Engineer: The target is a nucleotide modification associated domain-containing protein from a prokaryotic dsDNA virus: MTDQTFHTALKEMAELHDKKNLDYGTDEDPFANVRASEEFGIPAWLGAIVRANDKMSRLKTFAKKRQLANESVEDSLLDLANYAVIALVLYRQAEAIHGREAPEVNG

The starting binder is a nanobody: QVQLVESGGGLVQPGGSLRLSCAASGITVRNSLMGWYRQAPGKQRELVARSLPGLFDSYADSVKGRFTISRDNDKSTVYLQMNSLKPEDTAVYYCNILDLAPPGGGAVNSWGQGTQVTVSS

A model of the two together, with the target as the first chain:
């Protein structure tokens, strides 16, 4: 059985992504802000993972202390999912230019 | 708006230790990429240490095992602990912080003014 609730969440994630595009970049380059990590010699997809890790830290705090509002937990989960997809997109773009960079970062 | 204030440099004998600090204001360090660079007279600036928050740190080969980068998110401060200092470590050391998600959007790349480290016998 296909789980329609999963597909509904994917649509919500995409809508959140579109509303937050200024956090990621500009109209000309939707990931310009995430790509700024390249100035440090860090692949852009790892820049997205750094931002995803912040969202994971917020979720760990909620699990420990139960101090976040329910909507804040959902926002953190959706943001985490969005950054994972952004990282995937950026990783694929880097694969077309440079090839895969498994766990090591060229500096 | 954004200010990086470096401290902890100075004159030290070979084999000594120094701890550099980079205090940040107007920027959060929790989610920021952080780096320490150095420039000796007549040489190009080189990366010394880099920290990716929650992932890993990396170091130039010349300082591995002697230098340690760290951060204190509550104090908005990044550190470079330098042990077993050698004359070739003499340089101006610069803190570099890149915030990928500032509150106003965009990305903010900030540099400190530099702090002198001199290692001489």
């Amino acid at each position: 059985m296909t789980d329609q609730t999963f597909h509904t969440a994917l649509k919500e994630m995409a809508e959140l992504h579109d509303k937050k595009n200024l956090d990621y970049g500009t109209d000309e380059d939707p990931f310009a802000n995430v790509r700024a990590s390249e100035e440090f010699g860090i692949p852009a997809w790892l820049g997205a993972i750094v931002r995803a890790n912040d969202k994971m830290s917020r979720l760990k705090t909620f699990a420990k202390k139960r101090q976040l509002a329910n909507e804040s937990v959902e926002d953190s989960l959706l943001d985490l999912a969005n950054y994972a997809v952004i990282a995937l997109v950026l990783y694929r773009q880097a694969e077309a230019i440079h090839g895969r960079e498994a766990p090591e970062v060229n500096g | 708006q954004v200010q990086l204030v470096e401290s902890g440099g100075g004159l030290v004998q070979p084999g000594g230790s120094l701890r550099l600090s980079c205090a940040a204001s107007g920027i959060t360090v929790r989610n920021s990429l952080m780096g320490w660079y150095r420039q000796a007279p007549g040489k190009q600036r080189e990366l010394v240490a880099r920290s990716l928050p929650g992932l890993f740190d990396s170091y130039a080969d010349s300082v591995k095992g002697r230098f340690t980068i760290s951060r204190d998110n509550d104090k908005s401060t990044v550190y470079l602990q330098m042990n077993s200092l050698k004359p070739e470590d003499t340089a101006v050391y610069y803190c570099n912080i890149l915030d990928l998600a500032p509150p106003g959007g965009g990305a903010v790349n900030s540099w400190g003014q530099g702090t002198q480290v001199t290692v001489s016998s």

How does it sit?

Analyst: It lies against a largely helical surface. I number each chain sequentially, without an antibody scheme. In CDR1, Asn31 hydrogen-bonds to target Asp54, and Leu33 rests on target Phe40 and Ile42. CDR2 covers target Ile42, Ile49 and Val50, with its Arg50 bonding to the backbone of target Phe40. CDR3 runs across target Ala36, Ser37, Phe40, Gly47 and Arg51. All structures and outcomes here are computed, not measured, and real binding may differ.

Engineer: Binder Leu55, in CDR2, lies against target Ile49. What verdict would you give L55A?

Analyst: Unfavourable; predicted binding goes down. The variant has no reliable placement on the target. Alanine is probably too short to supply leucine's hydrophobic contact.

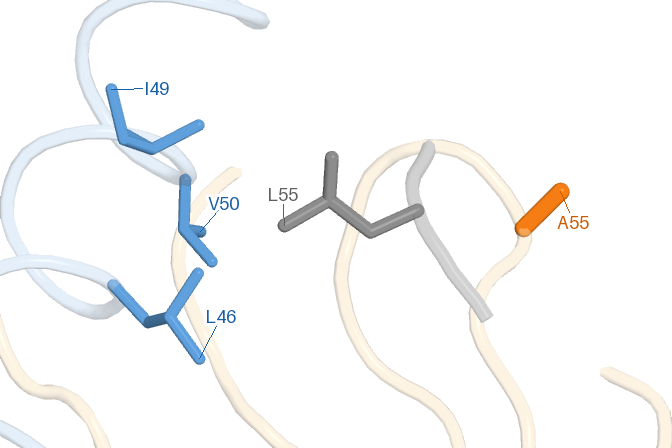
L55A overlaid on the earlier pose near target Leu46, Ile49 and Val50, with the old side chain gray, the new one orange and target residues blue. In every panel, a dashed line is a polar contact in that particular model; some don't hold up in repeat predictions, and the text doesn't count them.

Engineer: Is the binder improved by L55I with F56V? Its Leu55 touches target Ile49, while neighbouring Phe56 has no consistent partner.

Analyst: It appears not; the prediction hardly changes. Ile55 meets target Ile49 and Val50, and Val56 stays free. Isoleucine plausibly does leucine's job, being similarly sized and greasy. The parent sequence stays.

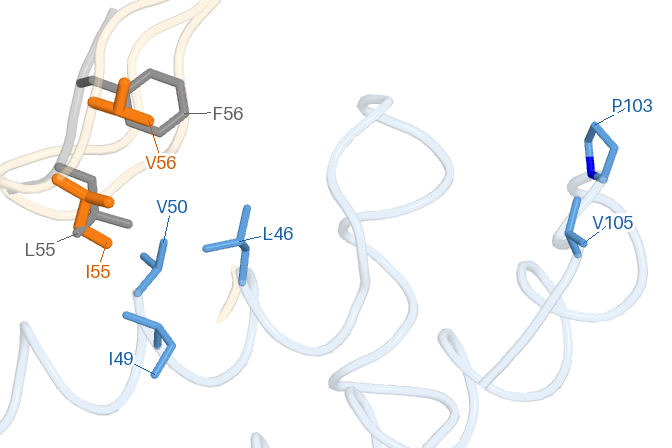
L55I and F56V, with target Leu46, Ile49 and Val50.

Engineer: Binder Ala101, in CDR3, sits against target Arg51. How does A101D affect recognition?

Analyst: Recognition is predicted to improve. Asp101 keeps the contact and adds a salt bridge to target Arg51, so pairing opposite charges is the likely gain. This variant becomes the parent sequence.

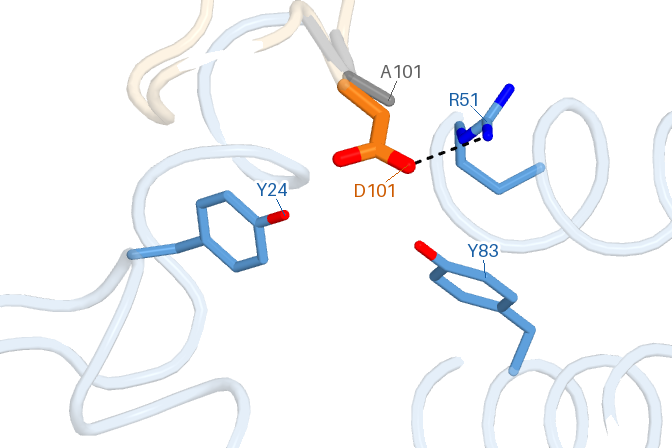
A101D, with target Tyr24, Arg51 and Tyr83.

Engineer: In CDR2, Pro53 touches target Val50, and its backbone bonds to target Asn53. In CDR3, Pro102 makes no lasting contact. Does P53G with P102Q weaken the interaction?

Analyst: Yes, it is expected to, and no convincing bound arrangement emerges. Proline restrains a backbone, so both loops may loosen, and glycine offers no side chain to target Val50. Either mutation could be responsible.

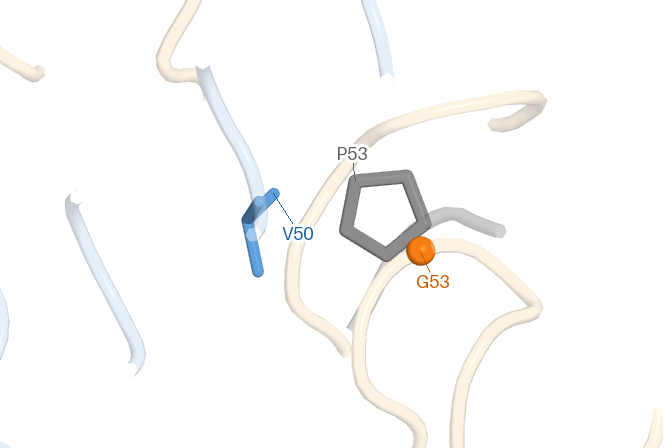
P53G, with target Val50.

Engineer: Binder Ser58, in CDR2, has no regular partner, and Asn96, in CDR3, touches target Phe40. Is binding worse or better with S58T and N96W?

Analyst: Better, as modelled, and both enter the parent sequence. Thr58 remains free. Trp96 and binder Asn109 now meet target Phe40, while binder Leu33 and Arg50 stop packing against it and Leu100 leaves target Ser37. A broad aromatic ring should suit phenylalanine, though this pair alone cannot assign the credit.

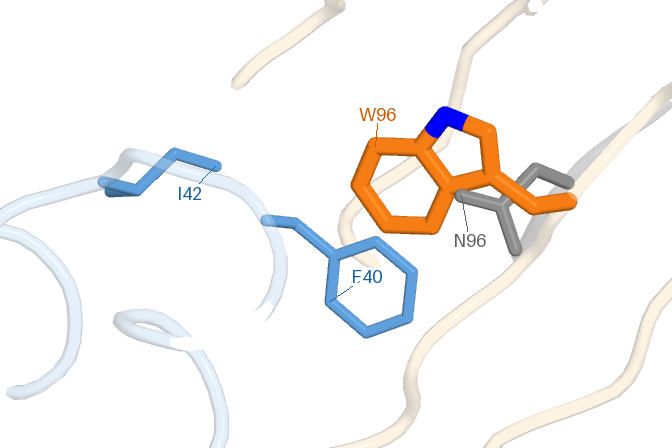
N96W, with target Phe40 and Ile42.

Engineer: Binder Asn31 now rests on target Asp54, and Leu52, in CDR2, on target Ile42, Leu46 and Val50. Is N31K with L52Y likely to harm binding?

Analyst: No, it is predicted to help, and both are carried forward. Lys31 touches target Asp54, while Tyr52 covers target Ile42 and Leu46. The new salt bridge to Asp54 actually comes from binder Arg30. Binder Pro53 and Leu55 engage target Asn53, while Leu33, Leu98 and Ala107 each lose a contact. Positive charge near the aspartate or a ring on the hydrophobic patch could explain the gain.

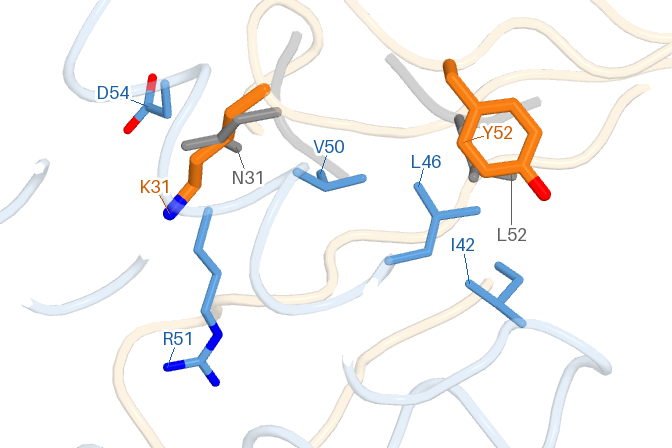
N31K and L52Y, with target Ile42, Leu46, Val50 and Asp54.

Engineer: Binder Arg30, in CDR1, holds that salt bridge, and Gly105, in CDR3, grazes target Asn33. What is your verdict on R30H with G105F?

Analyst: Neutral; computed binding is flat, so neither is kept. His30 only brushes target Asp54, and Phe105 reaches target Tyr24. A gain might offset a loss, or neither change may matter much.

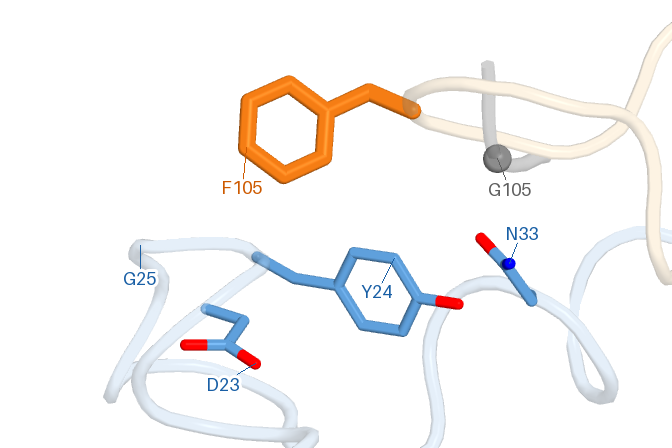
G105F, with target Asp23, Tyr24 and Asn33.

Engineer: Is the binder improved by R30N with W96R? Its Arg30 pairs with target Asp54, and Trp96 lies on target Phe40.

Analyst: It appears not; predicted binding worsens. Asn30 has no stable contact, while Arg96 still meets target Phe40. Arginine may cover that ring less well than tryptophan, but the salt bridge disappears too, so the cause is uncertain.

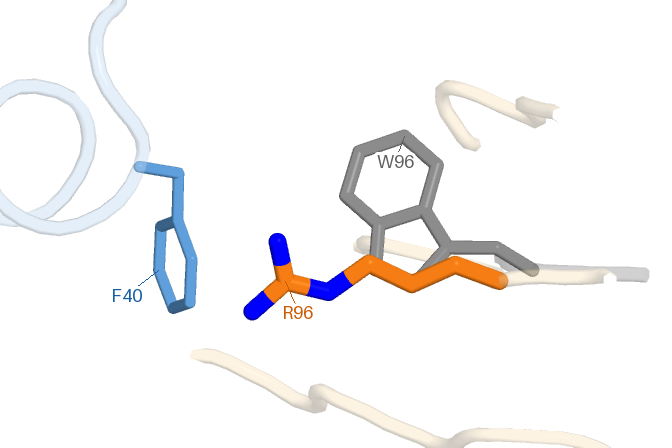
W96R, with target Phe40.

Engineer: The backbone of binder Gly106, in CDR3, hydrogen-bonds to target Asn33. What does G106L do to recognition?

Analyst: Modelled recognition improves, and Leu106 joins the parent sequence. It scarcely touches target Asn33, but binder Gly105 and Ala107 now both make backbone bonds to that residue, while Leu100 loses a contact with target Ser37. Replacing a flexible glycine may settle the loop into a shape that presents its neighbours better.

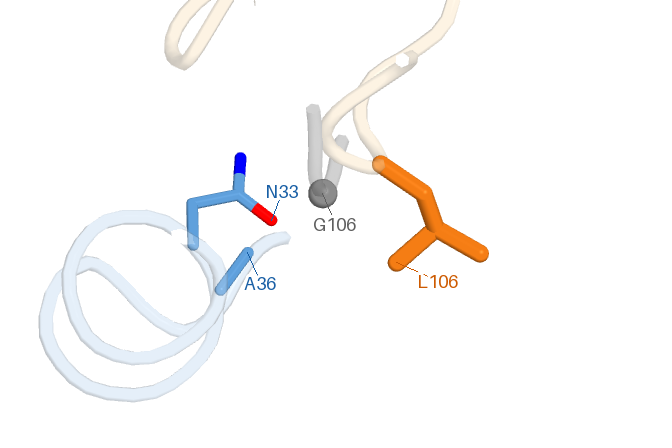
G106L, with target Asn33 and Ala36.

Engineer: In CDR2, Tyr52 covers target Ile42 and Leu46, and Gly54 skims target Asn53. Does Y52W with G54I weaken the interaction?

Analyst: Yes, the predicted weakening is large. Trp52 adds contacts with target Val50 and the C-terminal Gly107, and Ile54 meets target Asn53. But binder Pro53 loses its bond to Asn53, and Leu55 leaves both Val50 and Asn53. The added bulk, from either mutation, may push the loop off the helix.

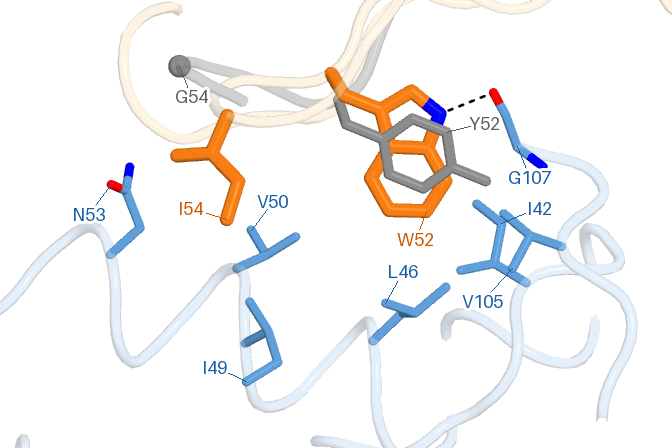
Y52W and G54I, with target Ile42, Leu46, Val50, Asn53 and Gly107.

Engineer: Binder Leu55 now rests on target Val50 and Asn53. Is binding worse or better with L55Y?

Analyst: Far worse, by prediction. Tyr55 finds no lasting partner, and binder Phe56 comes off target Leu46, although Leu100 gains target Val50. With alanine also unfavourable and isoleucine tolerated, the site seems to suit a medium aliphatic side chain.

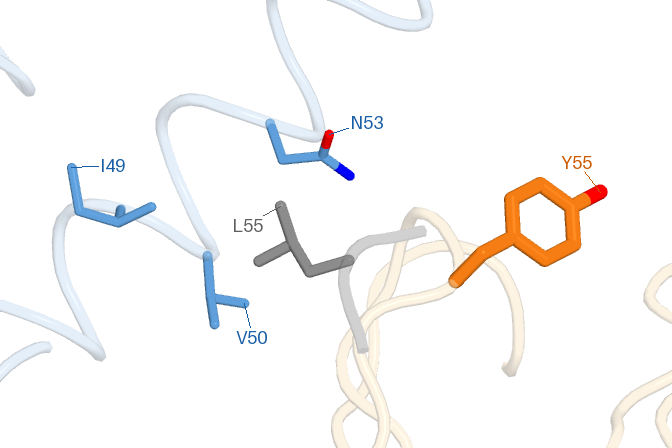
L55Y, with target Ile49, Val50 and Asn53.

Engineer: Is R30Y likely to be harmful, given binder Arg30's salt bridge to target Asp54?

Analyst: No, it is predicted to be neutral, and the parent sequence stands. Tyr30 hardly reaches Asp54, and binder Lys31 ends up near the like charge of target Arg51. Together with the histidine variant, this suggests the salt bridge contributes little.

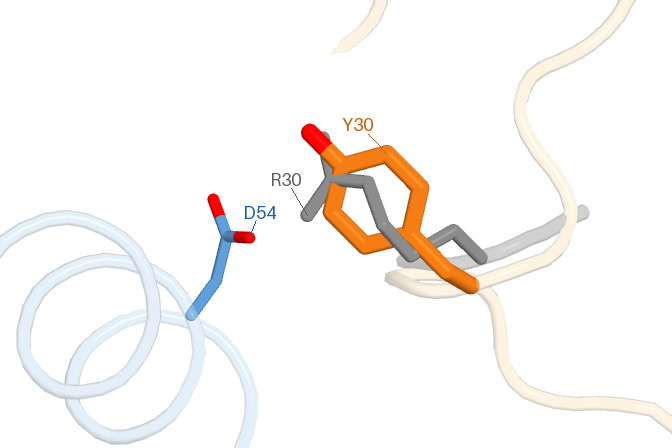
R30Y, with target Asp54.

Engineer: Binder Leu98, in CDR3, sits against target Ser37 and Phe40. How would you judge L98N?

Analyst: Strongly unfavourable; expected binding drops sharply. Asn98 makes only glancing contact with target Phe40, and binder Asp101 loses its salt bridge to target Arg51. Leucine probably provides a hydrophobic anchor that also positions the following stretch of loop, which a polar amide cannot replace.

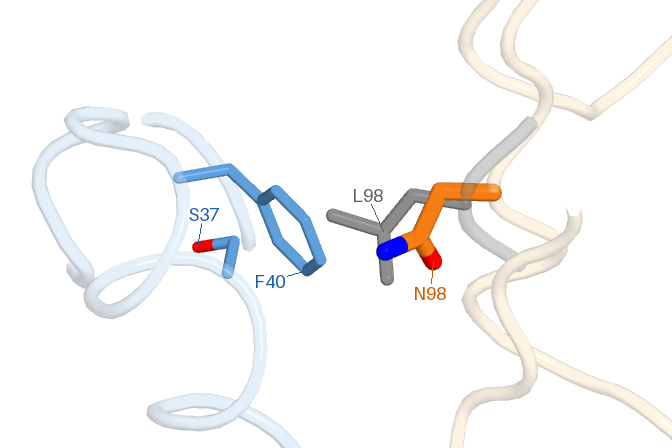
L98N, with target Ser37 and Phe40.

Engineer: Is the binder improved by W96N, returning the tryptophan on target Phe40 to asparagine?

Analyst: It appears not; modelled binding worsens. Asn96 only just reaches Phe40. Binder Trp111 picks up that ring, and Leu33 and Leu100 gain contacts, evidently without compensating. Since Thr58 is still present, this isolates a benefit from tryptophan, probably its broad aromatic face.

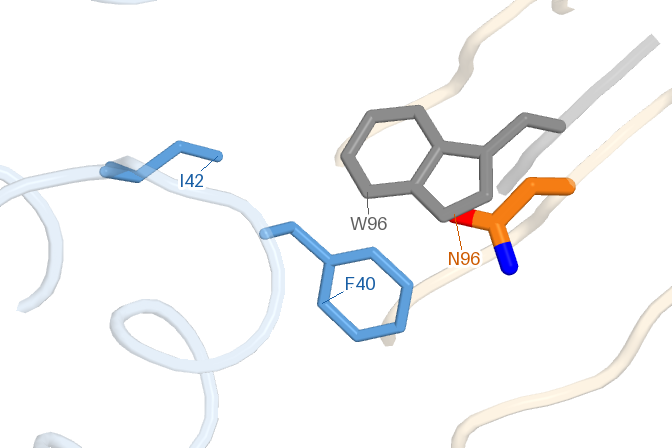
W96N, with target Phe40 and Ile42.

Engineer: How does recognition change if W96V puts valine in place of that tryptophan against target Phe40?

Analyst: It suffers badly in the prediction. Val96 still touches Phe40, binder Tyr37 bonds to that residue's backbone, and binder Leu33 and Leu100 add contacts. Hydrophobicity alone seems insufficient here. The contacts don't explain why valine fares worse than asparagine.

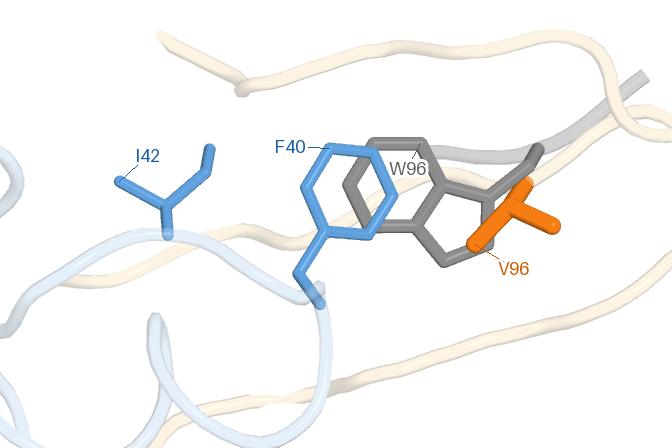
W96V, with target Phe40 and Ile42.

Engineer: Binder Tyr52 lies on target Ile42 and Leu46, and Trp96 on target Phe40. Does reverting both, with Y52L and W96N, weaken the interaction?

Analyst: Yes, it is computed to be weaker. Leu52 meets target Ile42 and Val50, and Asn96 meets Phe40. Binder Leu33 and Arg50 return to that ring, while Asn109 leaves it and Phe56 leaves target Leu46. W96N is unfavourable by itself, so tyrosine's own value remains unclear.

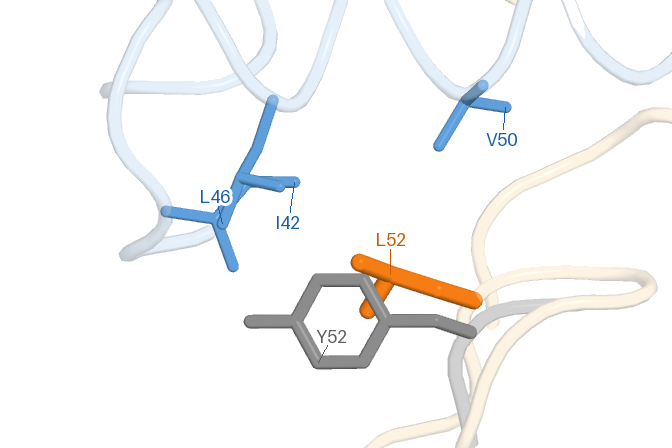
Y52L, with target Ile42, Leu46 and Val50.

Engineer: In CDR3, Leu100 touches target Gly47 and Arg51, bonding to the latter through its backbone, and Gly105's backbone bonds to target Asn33. Is binding worse or better with L100F and G105A?

Analyst: Worse, according to the prediction. Ala105 keeps its bond. Phe100 spreads across target Val34, Ser37, Gly47, Val50 and Arg51, but its backbone bond switches to target Asn33. The larger ring may shift the loop unhelpfully, though the alanine could also contribute.

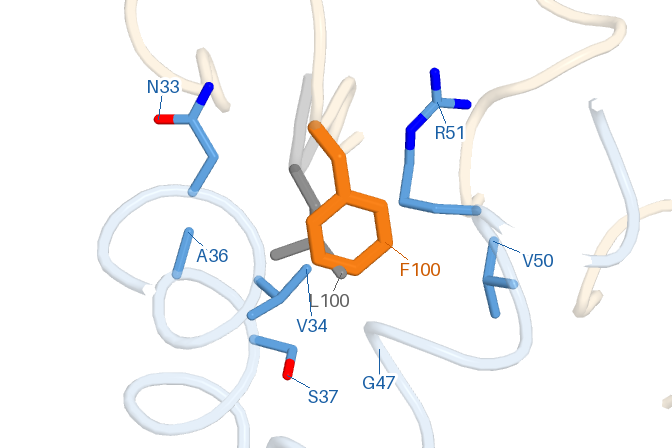
L100F, with target Asn33, Val34, Ser37, Gly47, Val50 and Arg51.

Engineer: Which design comes out best overall?

Analyst: The one carrying N31K, L52Y, S58T, N96W, A101D and G106L. It is predicted to bind far better than the start, with moderate confidence in its interface.

Its sequence is: QVQLVESGGGLVQPGGSLRLSCAASGITVRKSLMGWYRQAPGKQRELVARSYPGLFDTYADSVKGRFTISRDNDKSTVYLQMNSLKPEDTAVYYCWILDLDPPGGLAVNSWGQGTQVTVSS

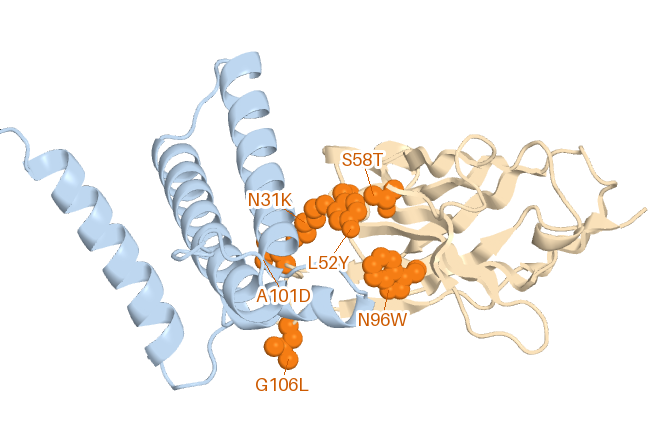
The final complex, with the target pale blue, the binder pale orange and side chains that differ from the start as orange spheres.

Engineer: What does this target want from a binder?

Analyst: The predictions favour covering target Phe40 with tryptophan at binder position 96 and leucine at 98, and answering target Arg51 with aspartate at 101. They favour a medium aliphatic residue at binder 55, beside target Val50, and leucine over glycine at 106, apparently helping the neighbouring backbone bond to target Asn33. Binder Lys31 and Tyr52 help as a pair, while Pro53 and Leu100 are worth keeping, though changed only alongside other mutations. Binder position 30 is tolerant despite its salt bridge.

They disfavour alanine or tyrosine at binder 55, asparagine or valine at 96, and asparagine at 98. Enlarging binder 52 and 54 together, or removing the prolines at 53 and 102 together, also fares poorly. Extra contacts are no sure sign of progress when they displace those the loops already make.